# Side chain by side chain: a minibinder for an N-acetyltransferase domain

The target is an N-acetyltransferase domain-containing protein, or possibly one domain of it: MSIQLATSNDLEWVNNHYESIGFVPSDLTRDTVAIITYNNEYAGVGRLVQIDENTIEMGGIFILPKFRGLQLAGELVSFLVQTAKKLQILNVYCLPFEELENFYKKYGYTEVDTTKEVVHPIILKKYNWCLENYDKHVLLFKL

The starting binder has 79 residues: NSNLSPAELIAIAYKLFQELKGETNNPARARRVRAKNKKRLRYYRRKYEAGEISEEKFRRRLRVIIRHSRYVIKEIRKE

Predicted complex (target, then binder):
Amino acid sequence: MSIQLATSNDLEWVNNHYESIGFVPSDLTRDTVAIITYNNEYAGVGRLVQIDENTIEMGGIFILPKFRGLQLAGELVSFLVQTAKKLQILNVYCLPFEELENFYKKYGYTEVDTTKEVVHPIILKKYNWCLENYDKHVLLFKL
Amino acid sequence: NSNLSPAELIAIAYKLFQELKGETNNPARARRVRAKNKKRLRYYRRKYEAGEISEEKFRRRLRVIIRHSRYVIKEIRKE
Repeated sequence: MSIQLATSNDLEWVNNHYESIGFVPSDLTRDTVAIITYNNEYAGVGRLVQIDENTIEMGGIFILPKFRGLQLAGELVSFLVQTAKKLQILNVYCLPFEELENFYKKYGYTEVDTTKEVVHPIILKKYNWCLENYDKHVLLFKL
Repeated sequence: NSNLSPAELIAIAYKLFQELKGETNNPARARRVRAKNKKRLRYYRRKYEAGEISEEKFRRRLRVIIRHSRYVIKEIRKE
């Protein structure tokens, strides 16, 4: 098992999966993409999407079904959290489904109260979109 | 808002659900949001009454339902 930052050679695989699940494809000029491999196979992907110089969103966490149950999502989130810290980004958000609340809390995320703190408008717009378009409950988390 | 009881927050939410039933340029969006937020309210109310979530957590979930309902009402009124 290893985790590495994606290069242009990986991007076709990454974006084929993102597009297949309805996600906007990644652009390595703006996104930091991490790939987890298991037994020399692509096993999962996740990303940090740059919103502005001080704000990123962690998202696009996807583990291929055949590699689930191996705790690979946790390794991937841990790697992306450390990557965001190395980049010294002030505001790191994610928008998980509520059933993942305890999972993301393990990695330092806490729920944002939008009545008490200012949230980037692009993040707020996405949060409202998620609340409207998903049946599952979506949380607004920040590191 | 941090002073409002669960009962007061529920009352606010249902008032907003009635506003989402009103005449609008986007009735499909209004119906979708109303249905989802009513379902969320009932779910969290059941959890709270069963002792599975705290009052503080229940109030937080109600505030999210209220804020999202207000946001959509404002959005559909722009046209």

Nothing here has been assayed; all structures and effects on binding are model predictions.

The target site is largely acidic. One helix presents Asn128, Leu131 and Glu132, followed by a loop carrying Tyr134, Asp135 and His137. Glu98, Glu101, Glu111 and Asp113 add further negative charge. The binder faces this surface with its second and third helices, both rich in arginine.

Below, residues numbered up to 79 belong to the binder, and higher numbers to the target. Each trial modifies the current lead, which at first is the starting design.

## Trial 1

Would V33I+H68R strengthen the binder's grip? No, the predicted grip is far weaker.

In the current lead, Val33 on helix 2 rests against Glu132, while His68 on helix 3 nestles among Asn128, Leu131 and Glu132 and hydrogen-bonds to the Asn128 backbone. With both enlarged, the model cannot place the binder reliably. Crowding is plausible, but neither substitution can be singled out.

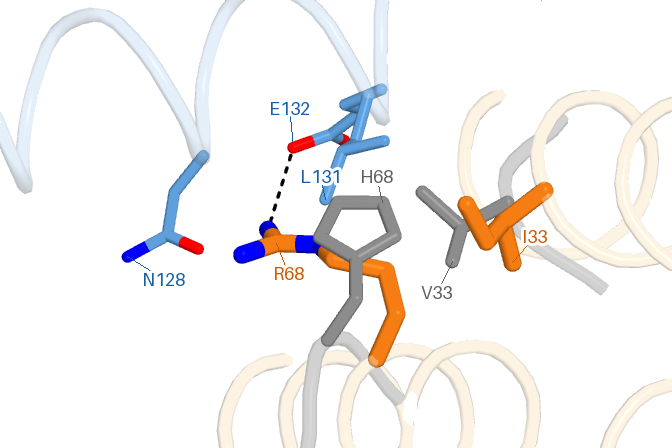
H68R and V33I beside target Asn128, Leu131 and Glu132, with old side chains gray, new ones orange and target residues blue. Throughout, dashed lines are the polar contacts of just the one model drawn; the text counts only contacts that most of the models share.

## Trial 2

How does R40V+R60P+R63F affect the predicted favourability of binding? It goes down.

Arg40 reaches from helix 2 to hydrogen-bond with His137 and the backbones of Leu131 and Tyr134, whereas the short, nonpolar valine only leans on His137. On helix 3, Phe63 gives up the salt bridge to Asp113. Arg60 hardly meets the target, though proline there may distort the helix.

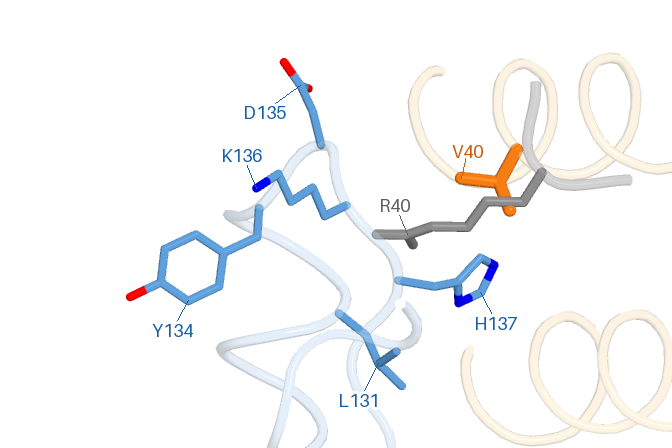
R40V near target Leu131, Tyr134 and His137.

## Trial 3

In the model, does K57W+R61H+H68W tighten or loosen the complex? It loosens it greatly.

On helix 3, Lys57 pairs with Glu101, and Arg61 with Glu98, Glu101 and Glu111. The variant has no dependable bound structure. Removing positive charge opposite these glutamates is probably costly, as may be forcing tryptophan into His68's place.

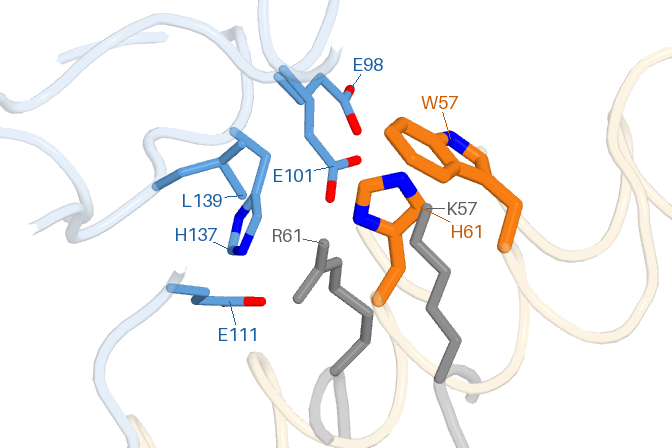
R61H and K57W near target Glu98, Glu101 and Glu111.

## Trial 4

Would ordering K36V+V64L give us a better binder? No, a much worse one is predicted.

Lys36 on helix 2 forms a salt bridge with Asp135 and a hydrogen bond to the Glu132 backbone, and valine's side chain can do neither. Leucine adds bulk where Val64 on helix 3 already meets Leu131. No trustworthy arrangement emerges to show which matters more.

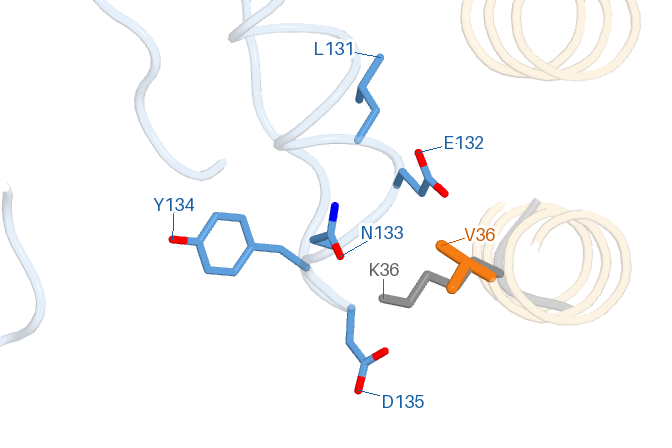
K36V near target Glu132 and Asp135.

## Trial 5

Is R40K+V64W+H68E an improvement or a regression from the current lead? In predicted binding, a large regression.

The binder's placement becomes uncertain, leaving only chemistry as a guide. Lysine keeps Arg40's charge but lacks its broad hydrogen-bonding head, tryptophan may crowd Leu131, and Glu68 would bring negative charge close to Glu132.

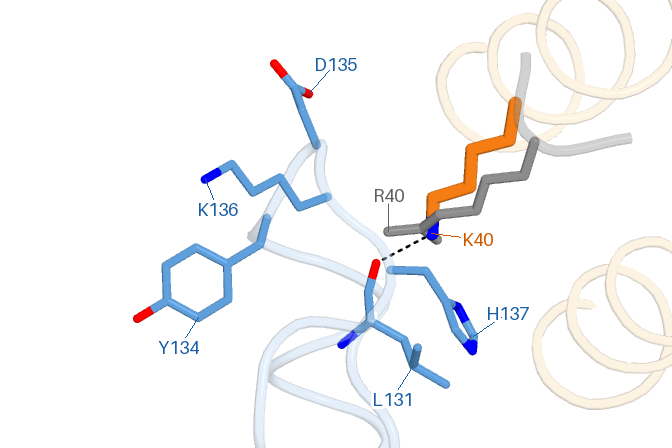
R40K near target Leu131, Tyr134 and His137.

## Trial 6

Would R67H+H68T strengthen the grip? No, predicted binding stays roughly where it was.

On helix 3, Arg67's contact with Thr114 gives way to a hydrogen bond from His67 to Asn128. Thr68 retains only the packing against Leu131. His67 may be compensating by taking over His68's link to Asn128. The starting design remains the current lead.

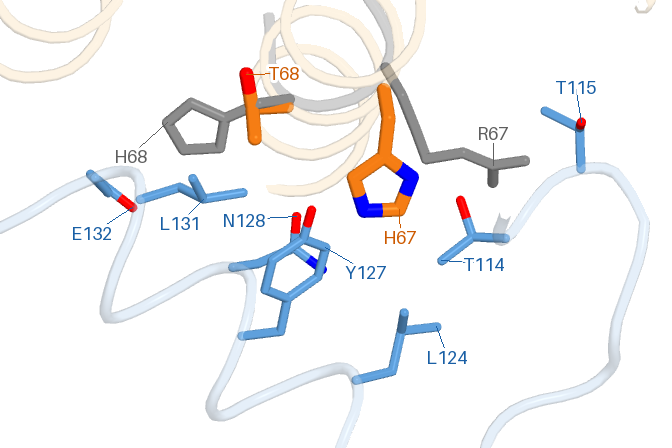
R67H and H68T near target Thr114, Asn128 and Leu131.

## Trial 7

What does A13L+K78E do to the computed favourability of binding? It goes up, and this variant becomes the current lead.

Neither position 13 on helix 1 nor position 78 on helix 3 holds onto the target, before or after. Elsewhere, Arg67 gains packing against Thr115, and His68 hydrogen-bonds to the Asn128 side chain. The substitutions may subtly adjust how the helices sit.

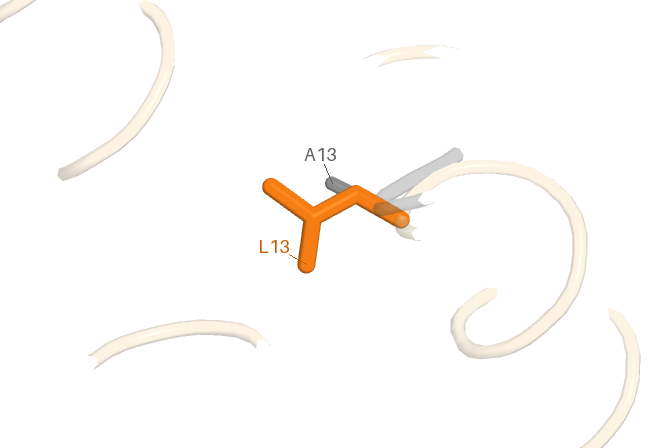
A13L, with no target residue close enough to draw.

## Trial 8

Does N1D+K36M+R61M tighten or loosen the modelled complex? It loosens it sharply.

Met36 still lies against Glu132 and Met61 against His137, but the salt bridges from these positions to Asp135, Glu98, Glu101 and Glu111 disappear. That suggests a long side chain is not enough without the charge. At the N-terminus, Asp1 loses only a glancing contact with Thr115.

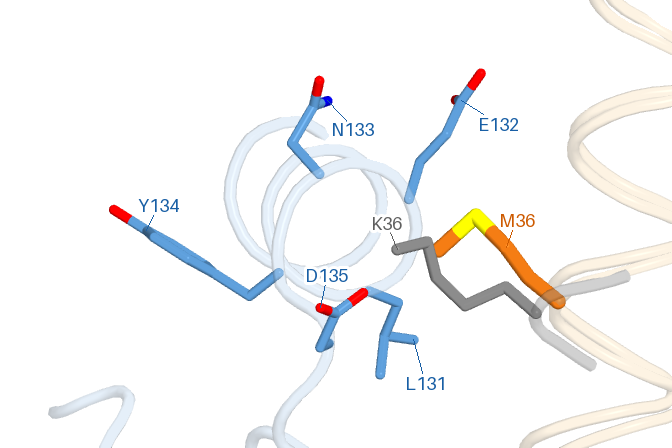
K36M near target Glu132 and Asp135.

## Trial 9

Would R40M+Y43H+Y71Q be a better binder to order? No, it is expected to be worse.

Met40 touches His137 but cannot reproduce arginine's hydrogen bonds to the target backbone. On helix 3, Gln71 only grazes Asn128, where tyrosine packed. His43 on helix 2 gains a hydrogen bond to Glu98 and contact with His137, apparently too little compensation, especially as the Lys36–Asp135 and Arg61–Glu98 salt bridges also break.

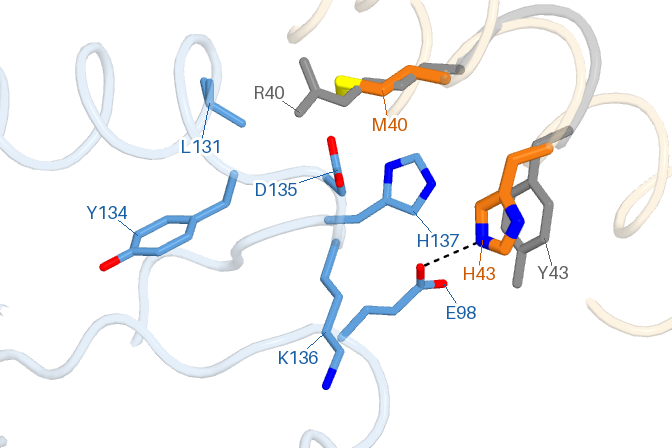
R40M and Y43H near target Glu98, Leu131, Tyr134 and His137.

## Trial 10

Is K36V+H68R a step forward or back in binding? The model predicts a long step back.

Valine removes the charge facing Asp135, and arginine replaces the compact ring beside Asn128. No reliable complex results. Both substitutions have appeared in earlier poor performers, but never alone, so the blame cannot be divided.

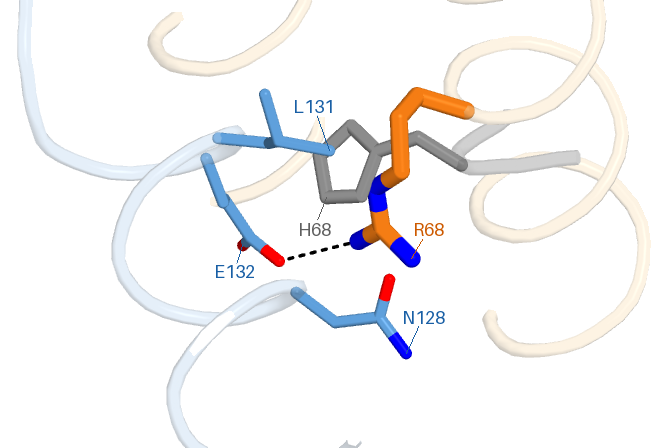
H68R near target Asn128, Leu131 and Glu132.

## Trial 11

Would L20F+G22K strengthen the hold on the target? Yes, predicted binding strengthens, and both substitutions join the current lead.

Both positions lie on helix 1 without lasting target contact, and the unchanged interface does not explain the gain. Phenylalanine might fill the binder's core better, and lysine generally favors a helix more than glycine does.

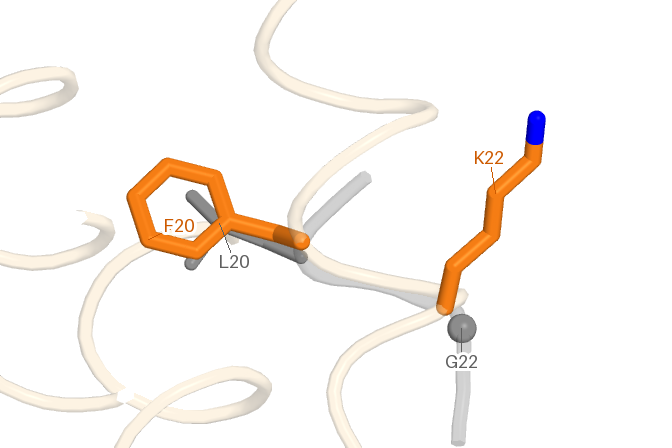
L20F and G22K, with no target residue close enough to draw.

## Trial 12

How does the predicted favourability of binding respond to V33I+Y71L? It falls.

Ile33 still meets Glu132 and Leu71 still meets Asn128. Around them, Val64 gains contact with Leu131, but His68 loses its hydrogen bond to Asn128, and Arg29 and Arg67 lose packing against Glu132 and Thr115, respectively. The new shapes may disturb their neighbors' fit.

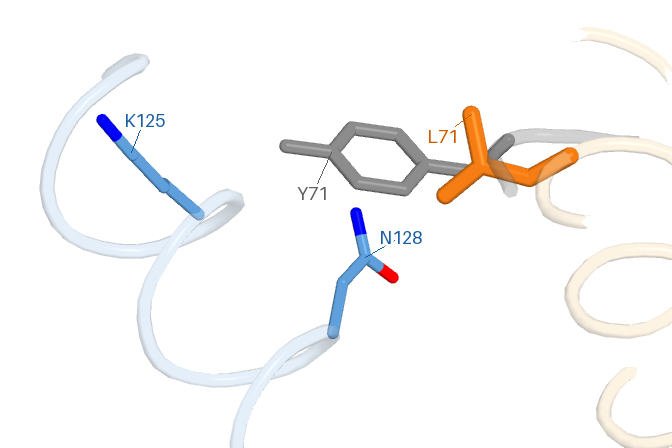
Y71L near target Lys125 and Asn128.

## Trial 13

In the model, does K15E+F58Y+R67S tighten or loosen the complex? It tightens it, and all three substitutions are carried forward.

Ser67 only brushes Thr114, giving up arginine's hydrogen bond and packing along that loop. Meanwhile Val64 settles against Leu131 and Tyr71 reaches Leu124, although Arg63 approaches the similarly charged Lys116. A smaller residue at 67 may let helix 3 seat better. Glu15 on helix 1 and Tyr58 on helix 3 make no persistent target contact, but could contribute through the fold.

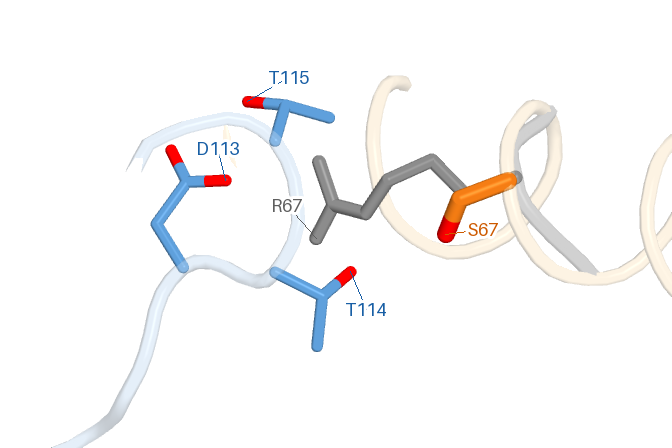
R67S near target Asp113, Thr114 and Thr115.

## Trial 14

Would ordering S2Y+H68R get us a better binder? No, the prediction is far worse.

Tyr2, in the N-terminal loop, gains packing and a backbone hydrogen bond at Thr115. Arg68 adds a salt bridge to Glu132 but drops the hydrogen bond to Asn128, while Val64–Leu131 and Arg29–Glu132 packing is lost. A close fit on this target helix may matter more than an added charge pair.

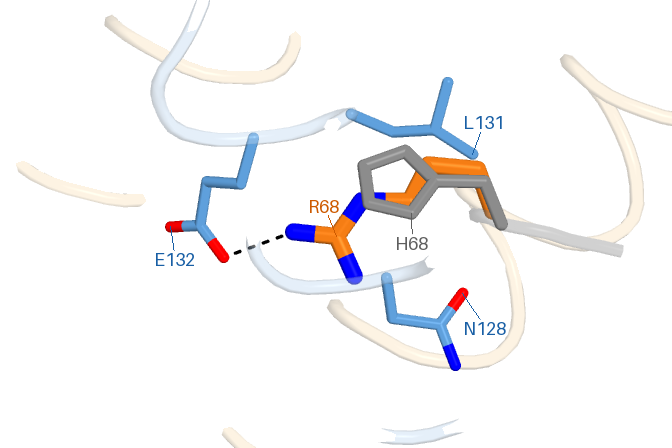
H68R beside target Asn128, Leu131 and Glu132.

## Trial 15

Is N3G+N25K+A28G an improvement or a regression? Neither; predicted binding is on par, and the current lead stays.

Positions 3 and 25 lie in loops, and position 28 is on helix 2. None engages the target steadily with either residue, which fits the neutral result.

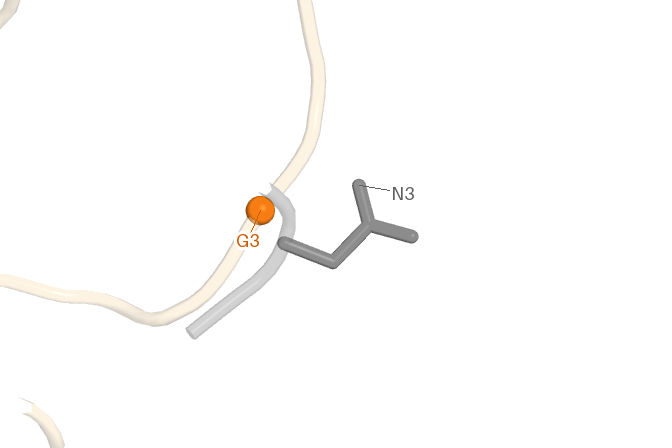
N3G, with no target residue close enough to draw.

## Trial 16

Would R29N+H68L strengthen the grip? No, the modelled grip weakens severely.

Arg29 on helix 2 lies against Glu132 and forms a salt bridge with it, while the shorter, neutral asparagine scarcely reaches it. Leu68 keeps contact with Leu131 but lets go of Asn128 and Glu132. Unlike Thr68 in trial 6, it has no His67 alongside to bond with Asn128, which may matter. Arg40 and Val64 also lose packing against Leu131, and Arg61 parts from Glu101.

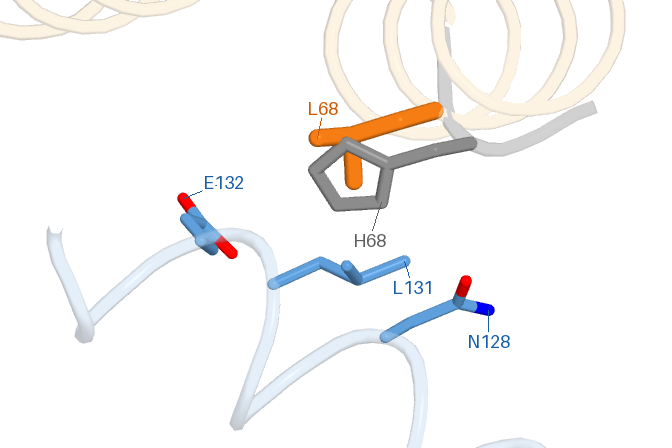
H68L near target Asn128, Leu131 and Glu132.

## Trial 17

How does R29N+R60K+Y71S affect the computed favourability of binding? It drops steeply.

The model finds no convincing placement. Asn29 again removes a charged partner for Glu132, and serine is probably too small to replace Tyr71's ring against Leu124 and Asn128. These seem likelier causes than the conservative R60K at the interface's edge.

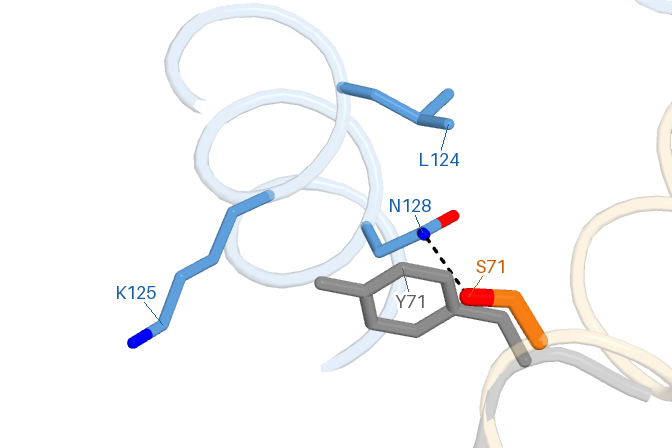
Y71S near target Leu124, Lys125 and Asn128.

## Trial 18

Does V33Y+Y44T+V64W tighten or loosen the modelled complex? It loosens it drastically.

Large rings replace the small valines facing Glu132 and Leu131. On helix 2, threonine lacks the reach of Tyr44, which hydrogen-bonds to Glu98 and rests against His137. The bound geometry is unresolved, but overfilling some spots while emptying another is a plausible cause.

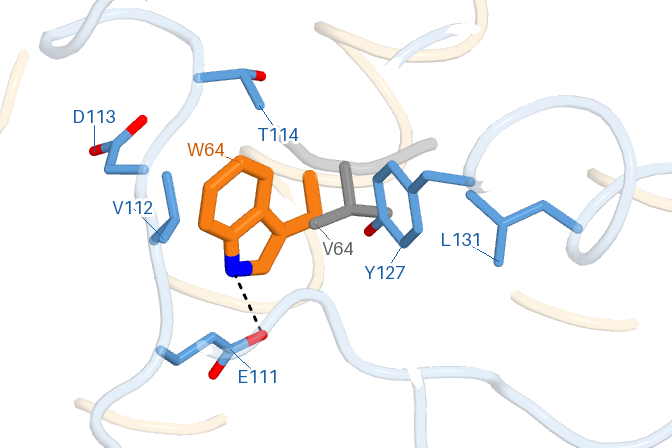
V64W near target Thr114, Tyr127 and Leu131.

## The resulting design

The best design overall comes from trial 13: NSNLSPAELIAILYELFQEFKKETNNPARARRVRAKNKKRLRYYRRKYEAGEISEEKYRRRLRVIISHSRYVIKEIREE

It carries A13L+K15E+L20F+G22K+F58Y+R67S+K78E and is predicted to bind far better than the start, with a confidently modelled interface. Only R67S replaces a residue that was in steady contact with the target.

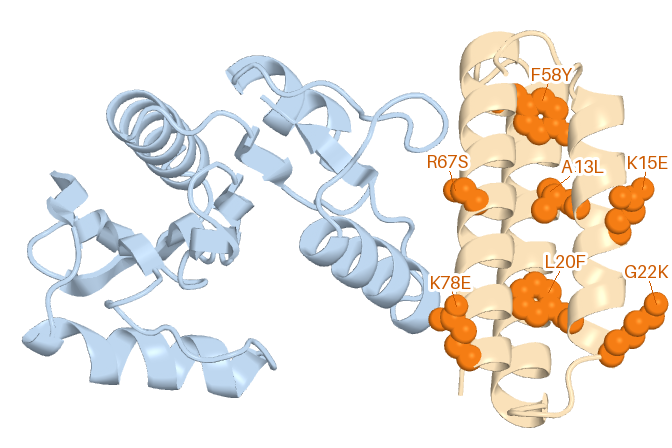
The final complex, with the target pale blue, the binder pale orange and side chains that differ from the start as orange spheres.

## What this target wants

The predictions favor long, positive side chains opposite the target's acids: binder Arg29 and Arg32 at Glu132, Lys36 at Asp135, Lys57 and Arg61 at the glutamates around Glu101, and Arg63 at Asp113. Arginine is also preferred at 40, where it hydrogen-bonds to the target backbone.

Among these charges, they favor a close fit: small valines at 33 and 64, Tyr44 against Glu98 and His137, and Tyr71 across Leu124 and Asn128. His68 combines packing on Leu131 with a hydrogen bond to Asn128. Of its replacements, only threonine, accompanied by His67, holds level.

Because substitutions always come in groups, these individual preferences are inferences. Taken together, the predictions argue against neutralizing the salt-bridging residues, adding bulk at 33, 64 or 68, or removing the rings at 44 and 71. They favor keeping that face intact, allowing a small residue at 67, and seeking gains away from the interface, especially on helix 1.